Notebook: a nanobody against bacterial thioredoxin

The target is thioredoxin, from bacteria.

Target sequence: MVEVITEQNFDKVVMGADLPVLVDFYATWCGPCKQMAPVIEELSEDLEGKALFGKVNVDENINLAQRYKIMQVPTFLFVKDGKVMSRETGGISKEELAEELGVWL

Starting binder, a nanobody, with residues numbered sequentially along the chain: DVQLVESGGGLVQPGGSLRLSCAASESVPLTGPIAWYRQGPGEQRELVAVISYAGFMSYADSVKGRFTISRDNAKNMVYLLMSNLRPEDTAVYYCNRLNAEPWGQGTQVTVSS

Backbone model:
Amino acid sequence: MVEVITEQNFDKVVMGADLPVLVDFYATWCGPCKQMAPVIEELSEDLEGKALFGKVNVDENINLAQRYKIMQVPTFLFVKDGKVMSRETGGISKEELAEELGVWL
Amino acid sequence: DVQLVESGGGLVQPGGSLRLSCAASESVPLTGPIAWYRQGPGEQRELVAVISYAGFMSYADSVKGRFTISRDNAKNMVYLLMSNLRPEDTAVYYCNRLNAEPWGQGTQVTVSS
Repeated sequence: MVEVITEQNFDKVVMGADLPVLVDFYATWCGPCKQMAPVIEELSEDLEGKALFGKVNVDENINLAQRYKIMQVPTFLFVKDGKVMSRETGGISKEELAEELGVWL
Repeated sequence: DVQLVESGGGLVQPGGSLRLSCAASESVPLTGPIAWYRQGPGEQRELVAVISYAGFMSYADSVKGRFTISRDNAKNMVYLLMSNLRPEDTAVYYCNRLNAEPWGQGTQVTVSS
């Protein structure tokens, strides 16, 4: 459901996707990231076939995080047709994520 | 092990600001994530904010939007800028490496009218 994204596959999996993609930039030491992980997994099941979901460990993918100016974790990028349409920083509710992602479906 | 020293606490009114500082007691570089914690009266110590060496940040929900963690790797310093302080922010604040001991003495922050 939630695909592991790295510097090596980001362009293919995220920027080249045919569906909107939510990308969760996280760190293993980040409490709010841990709290959001099950929320993202649940949303990925709810929207199967309508949107794609990926996660990026910022400590293992520093150049990718820097490319998109990720400073705070968690940060969620909403990508459609190879473009970043919006972003949200910090923990937010499942409903807020779904509403924002729904704009791009 | 490097002991970290907290400073910058004090008495402030609600809505006020303080900047806390975290320094190594010796000239030893801080190369990993550094966290601020706090412990209020009769409470367990809680994680407030974390900053990695590369500058990635995370905040507890209770302080999101009000506190800013930062670091100056050249000066080997980590800071916590606390804004819009509330009485519930009253606590002893500690900095440390993640999941590490020992703890320093901390710095008292008291928010009271």

Every structure and every binding effect in these notes is computed, not measured at the bench.

The first variant carries F56I/S58E, both in CDR2. In the starting design, F56 lies against the target's W29, V58, A65, I70 and M71, while S58 rests on W29 and C30. One would expect the F56I/S58E variant, compared with the starting design, to bind the target much more weakly. The model finds no placement it trusts for either new side chain. Isoleucine lacks the aromatic ring and glutamate brings a charge, so either could be at fault; the pair doesn't say which. The starting design stays the incumbent.

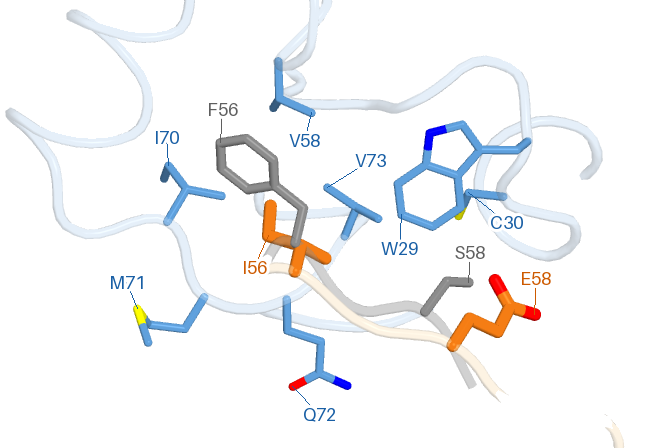
F56I and S58E near the target's W29, C30, V58, I70 and M71, with the old side chains in gray, the new ones in orange and the target's residues in blue. In every panel, a dashed line is a polar contact in that particular model; the discussion ignores those that don't recur across predictions.

Next comes V50Y/M57L, again in CDR2. V50 sits against the target's W29. M57 pairs backbone to backbone with the target's M71 and V73 through hydrogen bonds, and its side chain rests on M71. V50Y/M57L may render the binder, relative to the incumbent, far less potent at binding the target, by prediction. No reliable pose comes back, so there are no new contacts to read. Tyrosine is much larger than valine and may not fit at 50, though the leucine at 57 could share the blame. The incumbent is unchanged.

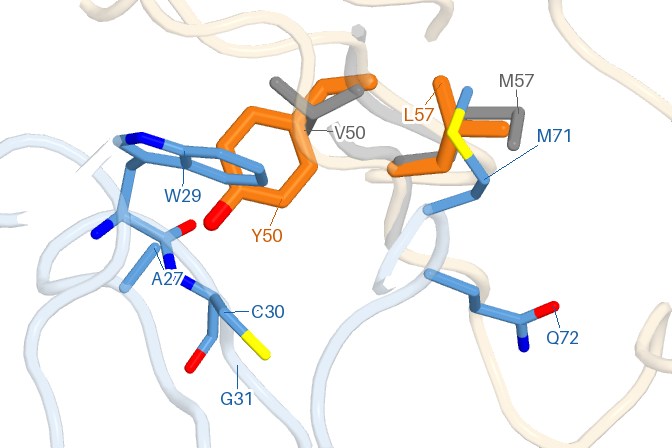
V50Y and M57L, with the variant laid onto the earlier design's pose, near the target's W29, M71 and Q72.

A100S is a single substitution in CDR3, at a residue with no steady contact to the target. Here's my read on A100S: probably no real difference in affinity. S100 makes no steady contact either, and a small side chain replaces another small one away from the interface, which likely explains the flat prediction. The substitution isn't carried forward.

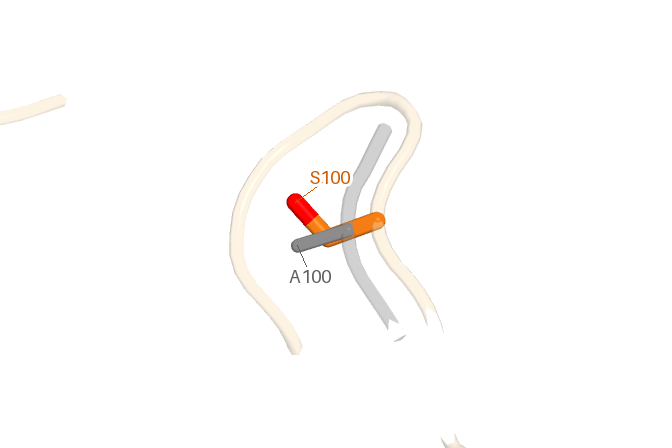
A100S in CDR3, where no target residue is close enough to be drawn.

G55W/S58F places two aromatic residues in CDR2. G55 only grazes the target's M71; S58 rests on W29 and C30. The G55W/S58F variant — drop; predicted to bind the target much worse. The model can't settle on a pose. Both substitutions swap a very small residue for a bulky one, and crowding is the likely trouble, though the two effects can't be separated. The incumbent remains the starting design.

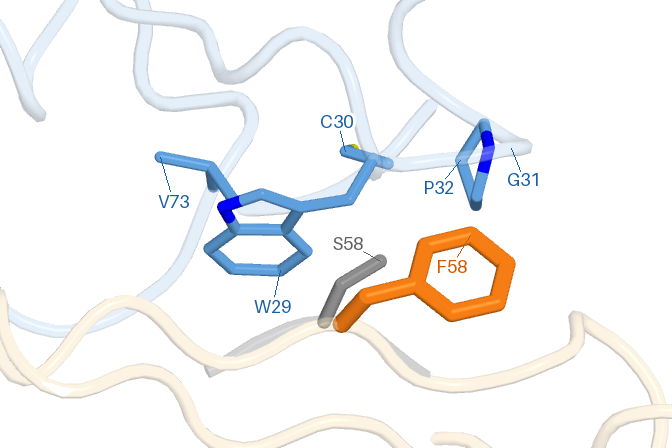
S58F, with the variant laid onto the earlier design's pose, near the target's W29, C30, G31, P32 and V73.

Y53E is a lone substitution in CDR2, where Y53 has no steady contact with the target. Should the binder carry Y53E, its predicted affinity for the target will rise. E53 has no steady contact either, so the contacts don't explain the gain. Y53E is carried forward, and the design containing it is now the incumbent.

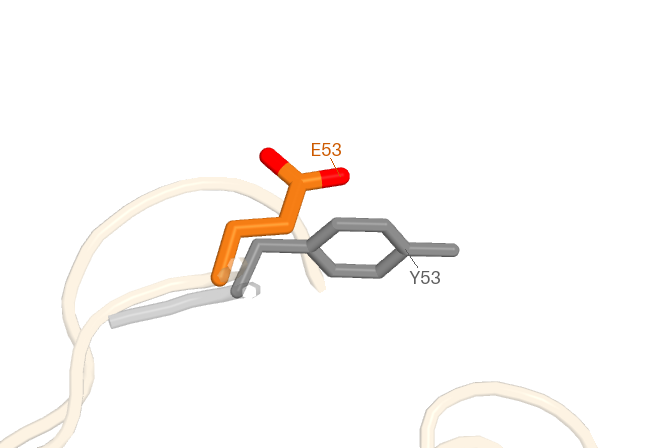
Y53E in CDR2, where no target residue is close enough to be drawn.

P33L moves to CDR1. P33 sits against the target's W29. One would expect the P33L variant, compared with the incumbent, to bind the target much more weakly. The predicted pose changes: L33 now lies against the target's S86 and E100 instead of W29. Leucine is larger and more flexible than proline, and that may be enough to favor a different placement here. The incumbent keeps P33.

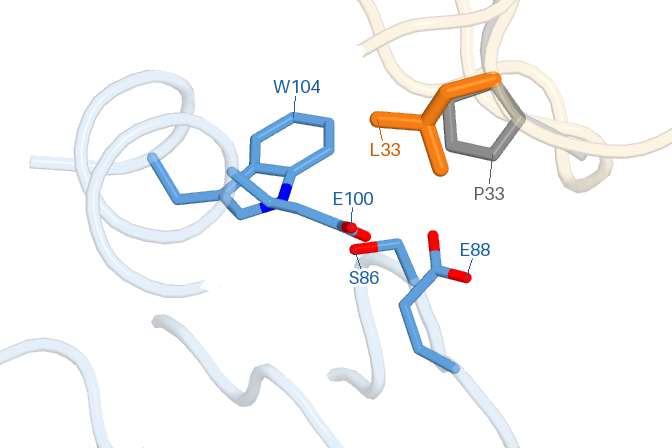
P33L, with the old binder laid onto the new pose, near the target's S86, E88, E100 and W104.

P33E/S52T/G55N spans CDR1 and CDR2. P33 and S52 both rest on the target's W29, and G55 just brushes M71. P33E/S52T/G55N may render the binder, relative to the incumbent, far less potent at binding the target, as modelled. T52 still rests on W29 and N55 still brushes M71, but E33 has no steady contact. A charged side chain is a poor stand-in for a nonpolar one beside a tryptophan, so P33E is the likeliest culprit, though nothing here isolates it. None of the three is kept.

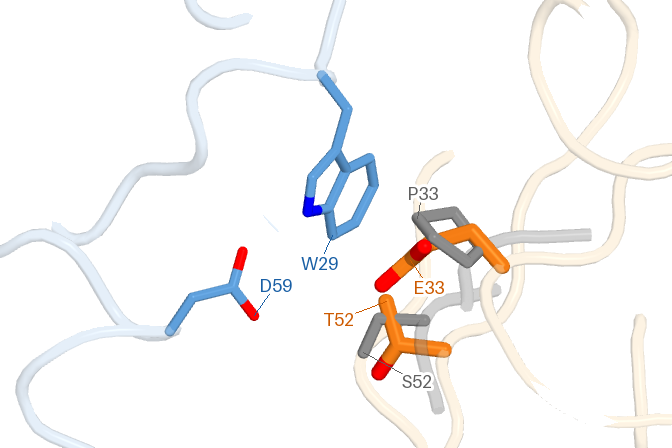
P33E and S52T near the target's W29 and D59.

S52M/A54F/L98E changes two CDR2 residues and one in CDR3. S52 and L98 both lie against the target's W29, while A54 makes only slight contact with I62. Here's my read on S52M/A54F/L98E: probably a large loss in affinity. The model offers no pose worth trusting. Methionine and phenylalanine are much bigger than the serine and alanine they replace, which could crowd the interface, but with three substitutions at once the cause stays open. The incumbent stands.

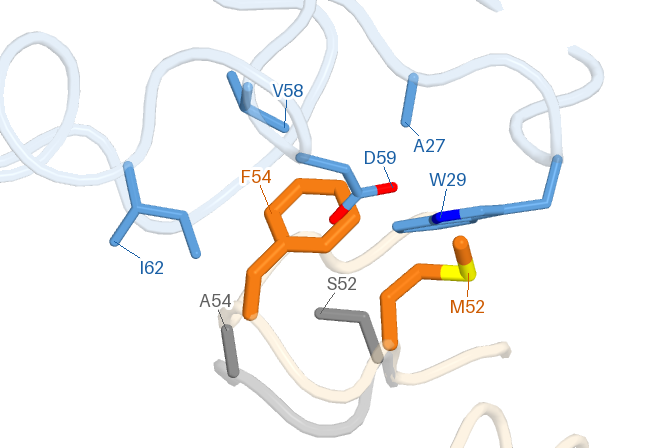
S52M and A54F, with the variant laid onto the earlier design's pose, near the target's W29, V58, D59 and I62.

Y59R is a single substitution in CDR2. Y59 lies against the target's Q72. The Y59R variant — drop; predicted to bind the target worse. R59 forms a hydrogen bond to Q72, yet the surroundings shift: M57's side chain leaves M71 for Q72, and K64, in the framework, loses the hydrogen bond from its side chain to the backbone of the target's G91. The new bond probably doesn't repay the loss of the aromatic ring and those neighboring contacts. Y59 stays.

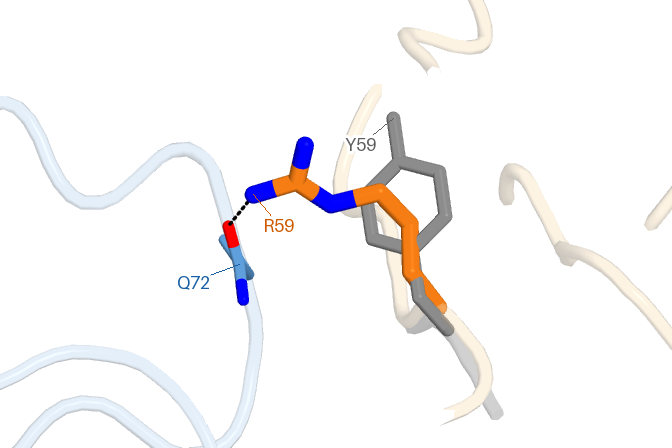
Y59R near the target's Q72.

Y59S tests the same residue, Y59, which still lies against the target's Q72 in the incumbent. Should the binder carry Y59S, its predicted affinity for the target will fall. S59 only grazes the target's P32, and K64 again loses its hydrogen bond to the backbone of G91. Serine is probably too small to replace the contact tyrosine makes. The incumbent is unchanged.

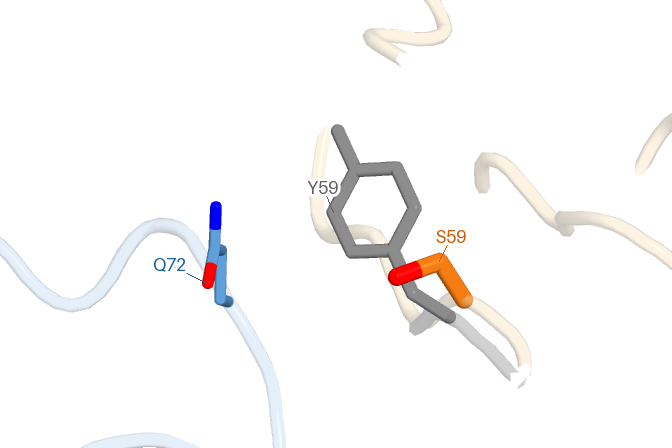
Y59S near the target's Q72.

S52I/F56W returns to the middle of CDR2. S52 rests on the target's W29, and F56 lies against W29, V58, A65, I70 and M71. One would expect the S52I/F56W variant, compared with the incumbent, to bind the target much more weakly. No dependable pose emerges. Both new side chains are larger than the old, so a lack of room is a fair guess, without saying which one matters more. Neither is kept.

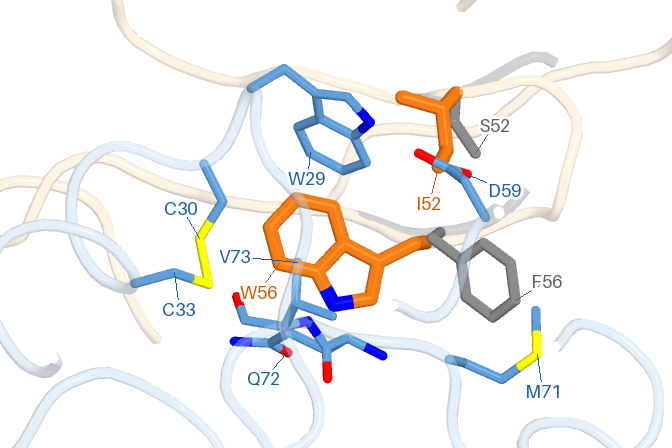
S52I and F56W, with the variant laid onto the earlier design's pose, near the target's W29, C30, D59, M71 and V73.

F56I/S58N pairs isoleucine at 56 with an uncharged polar residue at 58. F56 still touches the target's W29, V58, A65, I70 and M71, and S58 still rests on W29 and C30. F56I/S58N may render the binder, relative to the incumbent, far less potent at binding the target, by prediction. Again the model commits to no pose. There is no charge at 58 this time, so the missing ring at 56 becomes a stronger suspect, though asparagine is also bulkier than serine. The incumbent holds.

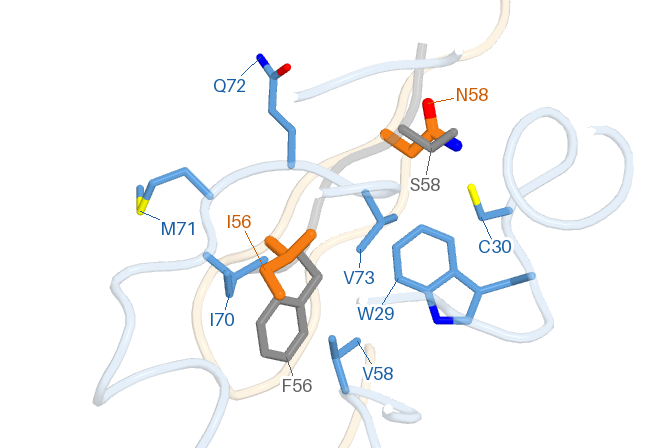
F56I and S58N near the target's W29, C30, V58, I70 and M71.

G55Y/M57Q/Y59Q changes three CDR2 residues. G55 brushes the target's M71, M57 has its backbone hydrogen bonds with M71 and V73 plus side-chain contact with M71, and Y59 lies against Q72. Here's my read on G55Y/M57Q/Y59Q: probably a loss in affinity. Y55 still only brushes M71. Q57 keeps the backbone hydrogen bonds, but its side chain now rests on Q72, and Q59 makes only slight contact with P32 and Q72. Glutamine is more polar than either methionine or tyrosine, which may weaken the nonpolar contact here. The three aren't separated, and none is carried forward.

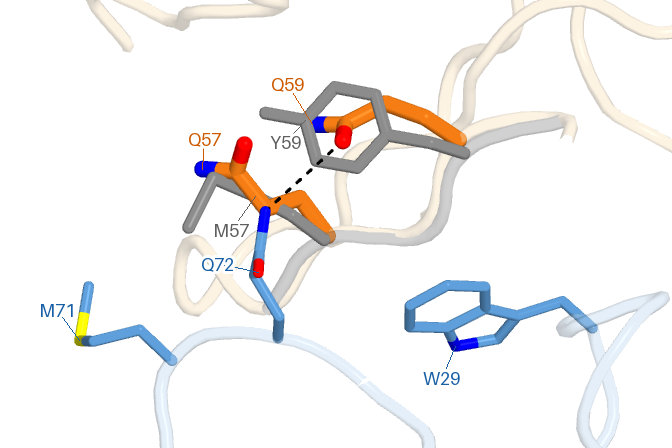
M57Q and Y59Q near the target's W29, M71 and Q72.

Y59F/A100G joins a CDR2 substitution to one in CDR3. Y59 lies against the target's Q72; A100 has no steady contact. The Y59F/A100G variant — keeper; predicted to bind the target better. F59 rests on Q72 just as tyrosine did, and G100 still touches nothing steadily. Phenylalanine keeps the ring and sheds a polar hydroxyl, which may help, but the contacts barely change and A100G could contribute. Both substitutions join Y53E in the new incumbent.

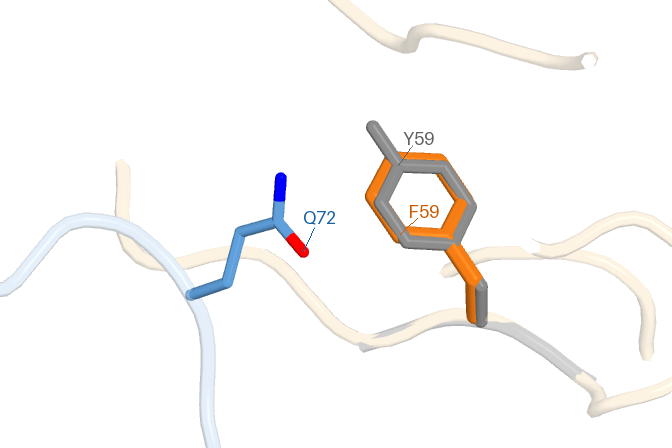
Y59F near the target's Q72.

L30I/P33L/N99D touches CDR1 twice and CDR3 once. In this incumbent P33 only grazes the target's W29, and L30 and N99 have no steady contact. Should the binder carry L30I/P33L/N99D, its predicted affinity for the target will hold steady. L33 now rests firmly on W29, while L98 gives up its own contact with that tryptophan; I30 and D99 touch nothing steadily. One nonpolar contact gained for one lost may explain the even result. The incumbent stays as it was.

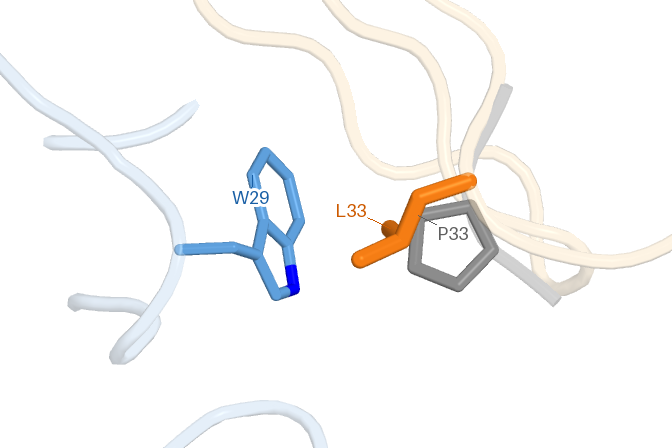
P33L near the target's W29.

G55T/M57V/F59Y falls entirely in CDR2, and F59Y restores the starting residue. G55 brushes the target's M71, M57 holds its backbone hydrogen bonds with M71 and V73 and rests on M71, and F59 lies against Q72. One would expect the G55T/M57V/F59Y variant, compared with the incumbent, to bind the target more weakly. T55 and Y59 keep their old contacts. V57 keeps the backbone bonds, but its side chain touches Q72 rather than M71, perhaps because valine is shorter than methionine. The combination leaves each share of the loss unknown, and the incumbent stands.

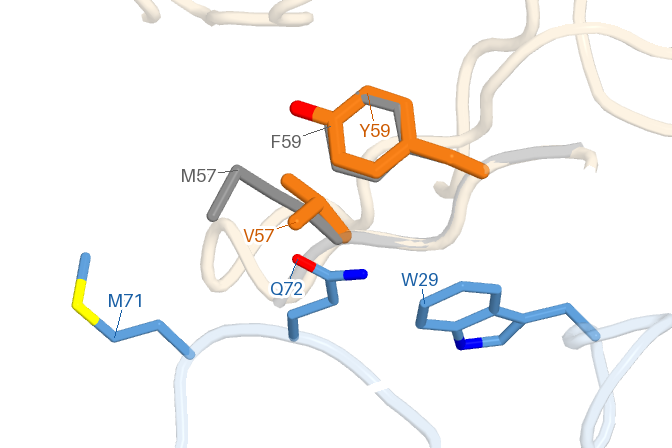
M57V and F59Y near the target's W29, M71 and Q72.

F56L tests position 56 alone. F56 lies against the target's W29, V58, A65, I70 and M71. F56L may render the binder, relative to the incumbent, far less potent at binding the target, as computed. L56 still reaches W29, V58, I70 and M71 but loses A65, and the neighboring M57 side chain comes off M71. Leucine is nonpolar but has no aromatic ring, and that is the likely deficit. F56 remains.

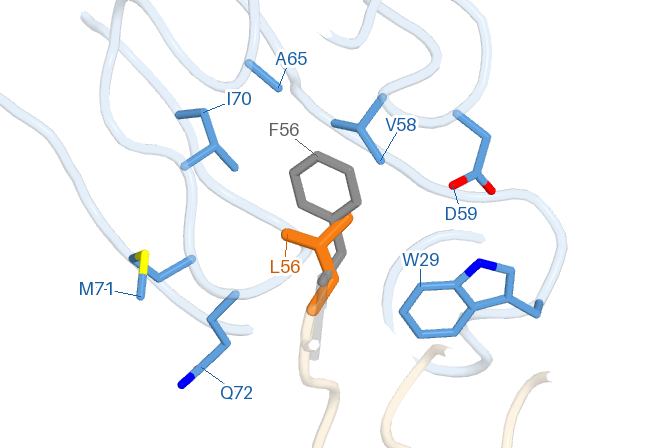
F56L near the target's W29, V58, A65, I70 and M71.

P33L comes up again on its own, now in the incumbent that carries Y53E, Y59F and A100G. P33 makes slight contact with the target's W29. Here's my read on P33L: probably a large loss in affinity. The pose shifts once more, with L33 against the target's E100 and away from W29. As before, the larger, more flexible side chain seems to favor another placement when it arrives alone. P33 stays for now.

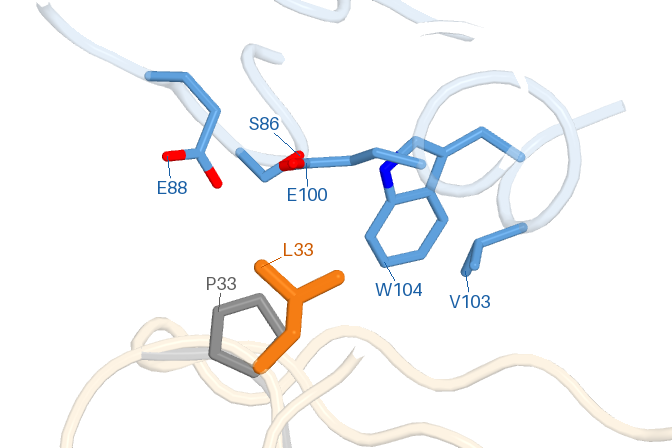
P33L, with the old binder laid onto the new pose, near the target's S86, E88, E100, V103 and W104.

P33L/L98K/N99D combines one CDR1 substitution with two in CDR3. P33 grazes the target's W29, L98 rests on it, and N99 has no steady contact. The P33L/L98K/N99D variant — keeper; predicted to bind the target better. L33 now lies against W29, K98 only grazes it, and D99 touches nothing steadily. L33 may take over the nonpolar contact that L98 gives up, but the gain belongs to the trio until the parts are tested separately. All three are carried forward.

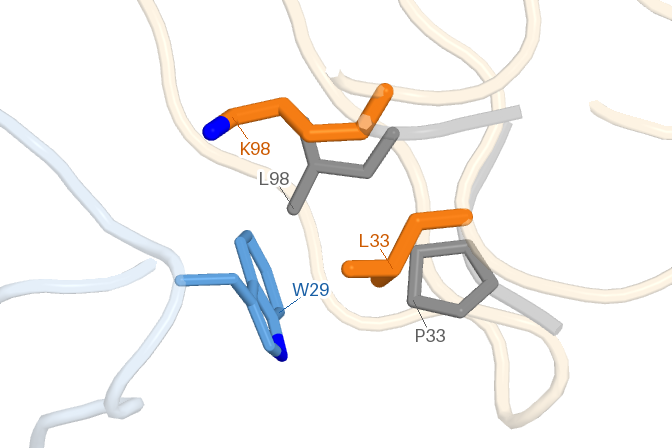
P33L and L98K near the target's W29.

This variant is the best of the run. It carries P33L, Y53E, Y59F, L98K, N99D and A100G, and its predicted gain over the starting design is large.

Final binder sequence: DVQLVESGGGLVQPGGSLRLSCAASESVPLTGLIAWYRQGPGEQRELVAVISEAGFMSFADSVKGRFTISRDNAKNMVYLLMSNLRPEDTAVYYCNRKDGEPWGQGTQVTVSS

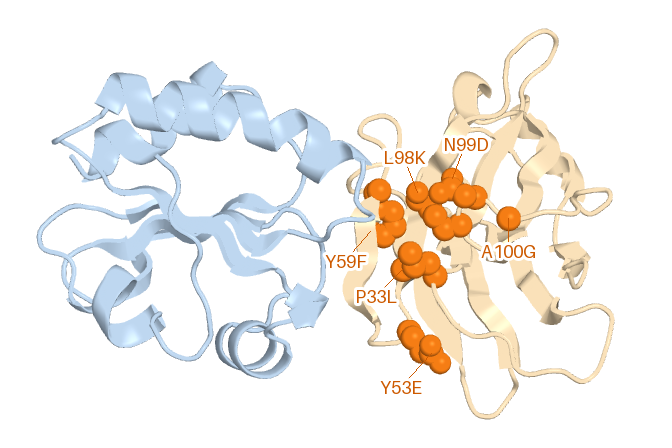
The whole final complex, with the target in pale blue, the binder in pale orange and the side chains that differ from the start as orange spheres.

What the predictions favor is a mostly nonpolar CDR2 surface set against the target's W29, next to the C30–C33 active-site motif, and the loop from I70 to V73. F56 is its clearest requirement: leucine alone costs a great deal, and isoleucine and tryptophan fail in combinations, so keep phenylalanine. At 59, keep an aromatic ring against Q72; arginine and serine each lose ground alone, while phenylalanine appears in a winning pair. M57 offers backbone hydrogen bonds to M71 and V73 and a side chain suited to M71; leucine, glutamine and valine all appear in losing variants, though never alone.

Small residues look safest at 52, 55 and 58, and valine at 50, but every test there was combined with others, so treat this as caution rather than proof. K64 was never changed; its side-chain hydrogen bond to the backbone of G91 is worth protecting, since it disappears in both weaker single variants at 59.

Position 33 depends on its company. Leucine alone shifts the pose in two backgrounds, yet it rests on W29 when N99D and other changes come with it. Glutamate there loses the contact. At 98, lysine is acceptable alongside L33, while glutamate appears only in a losing trio. Away from the contacts, Y53E helps for reasons the interface doesn't show, so positions outside it deserve testing too.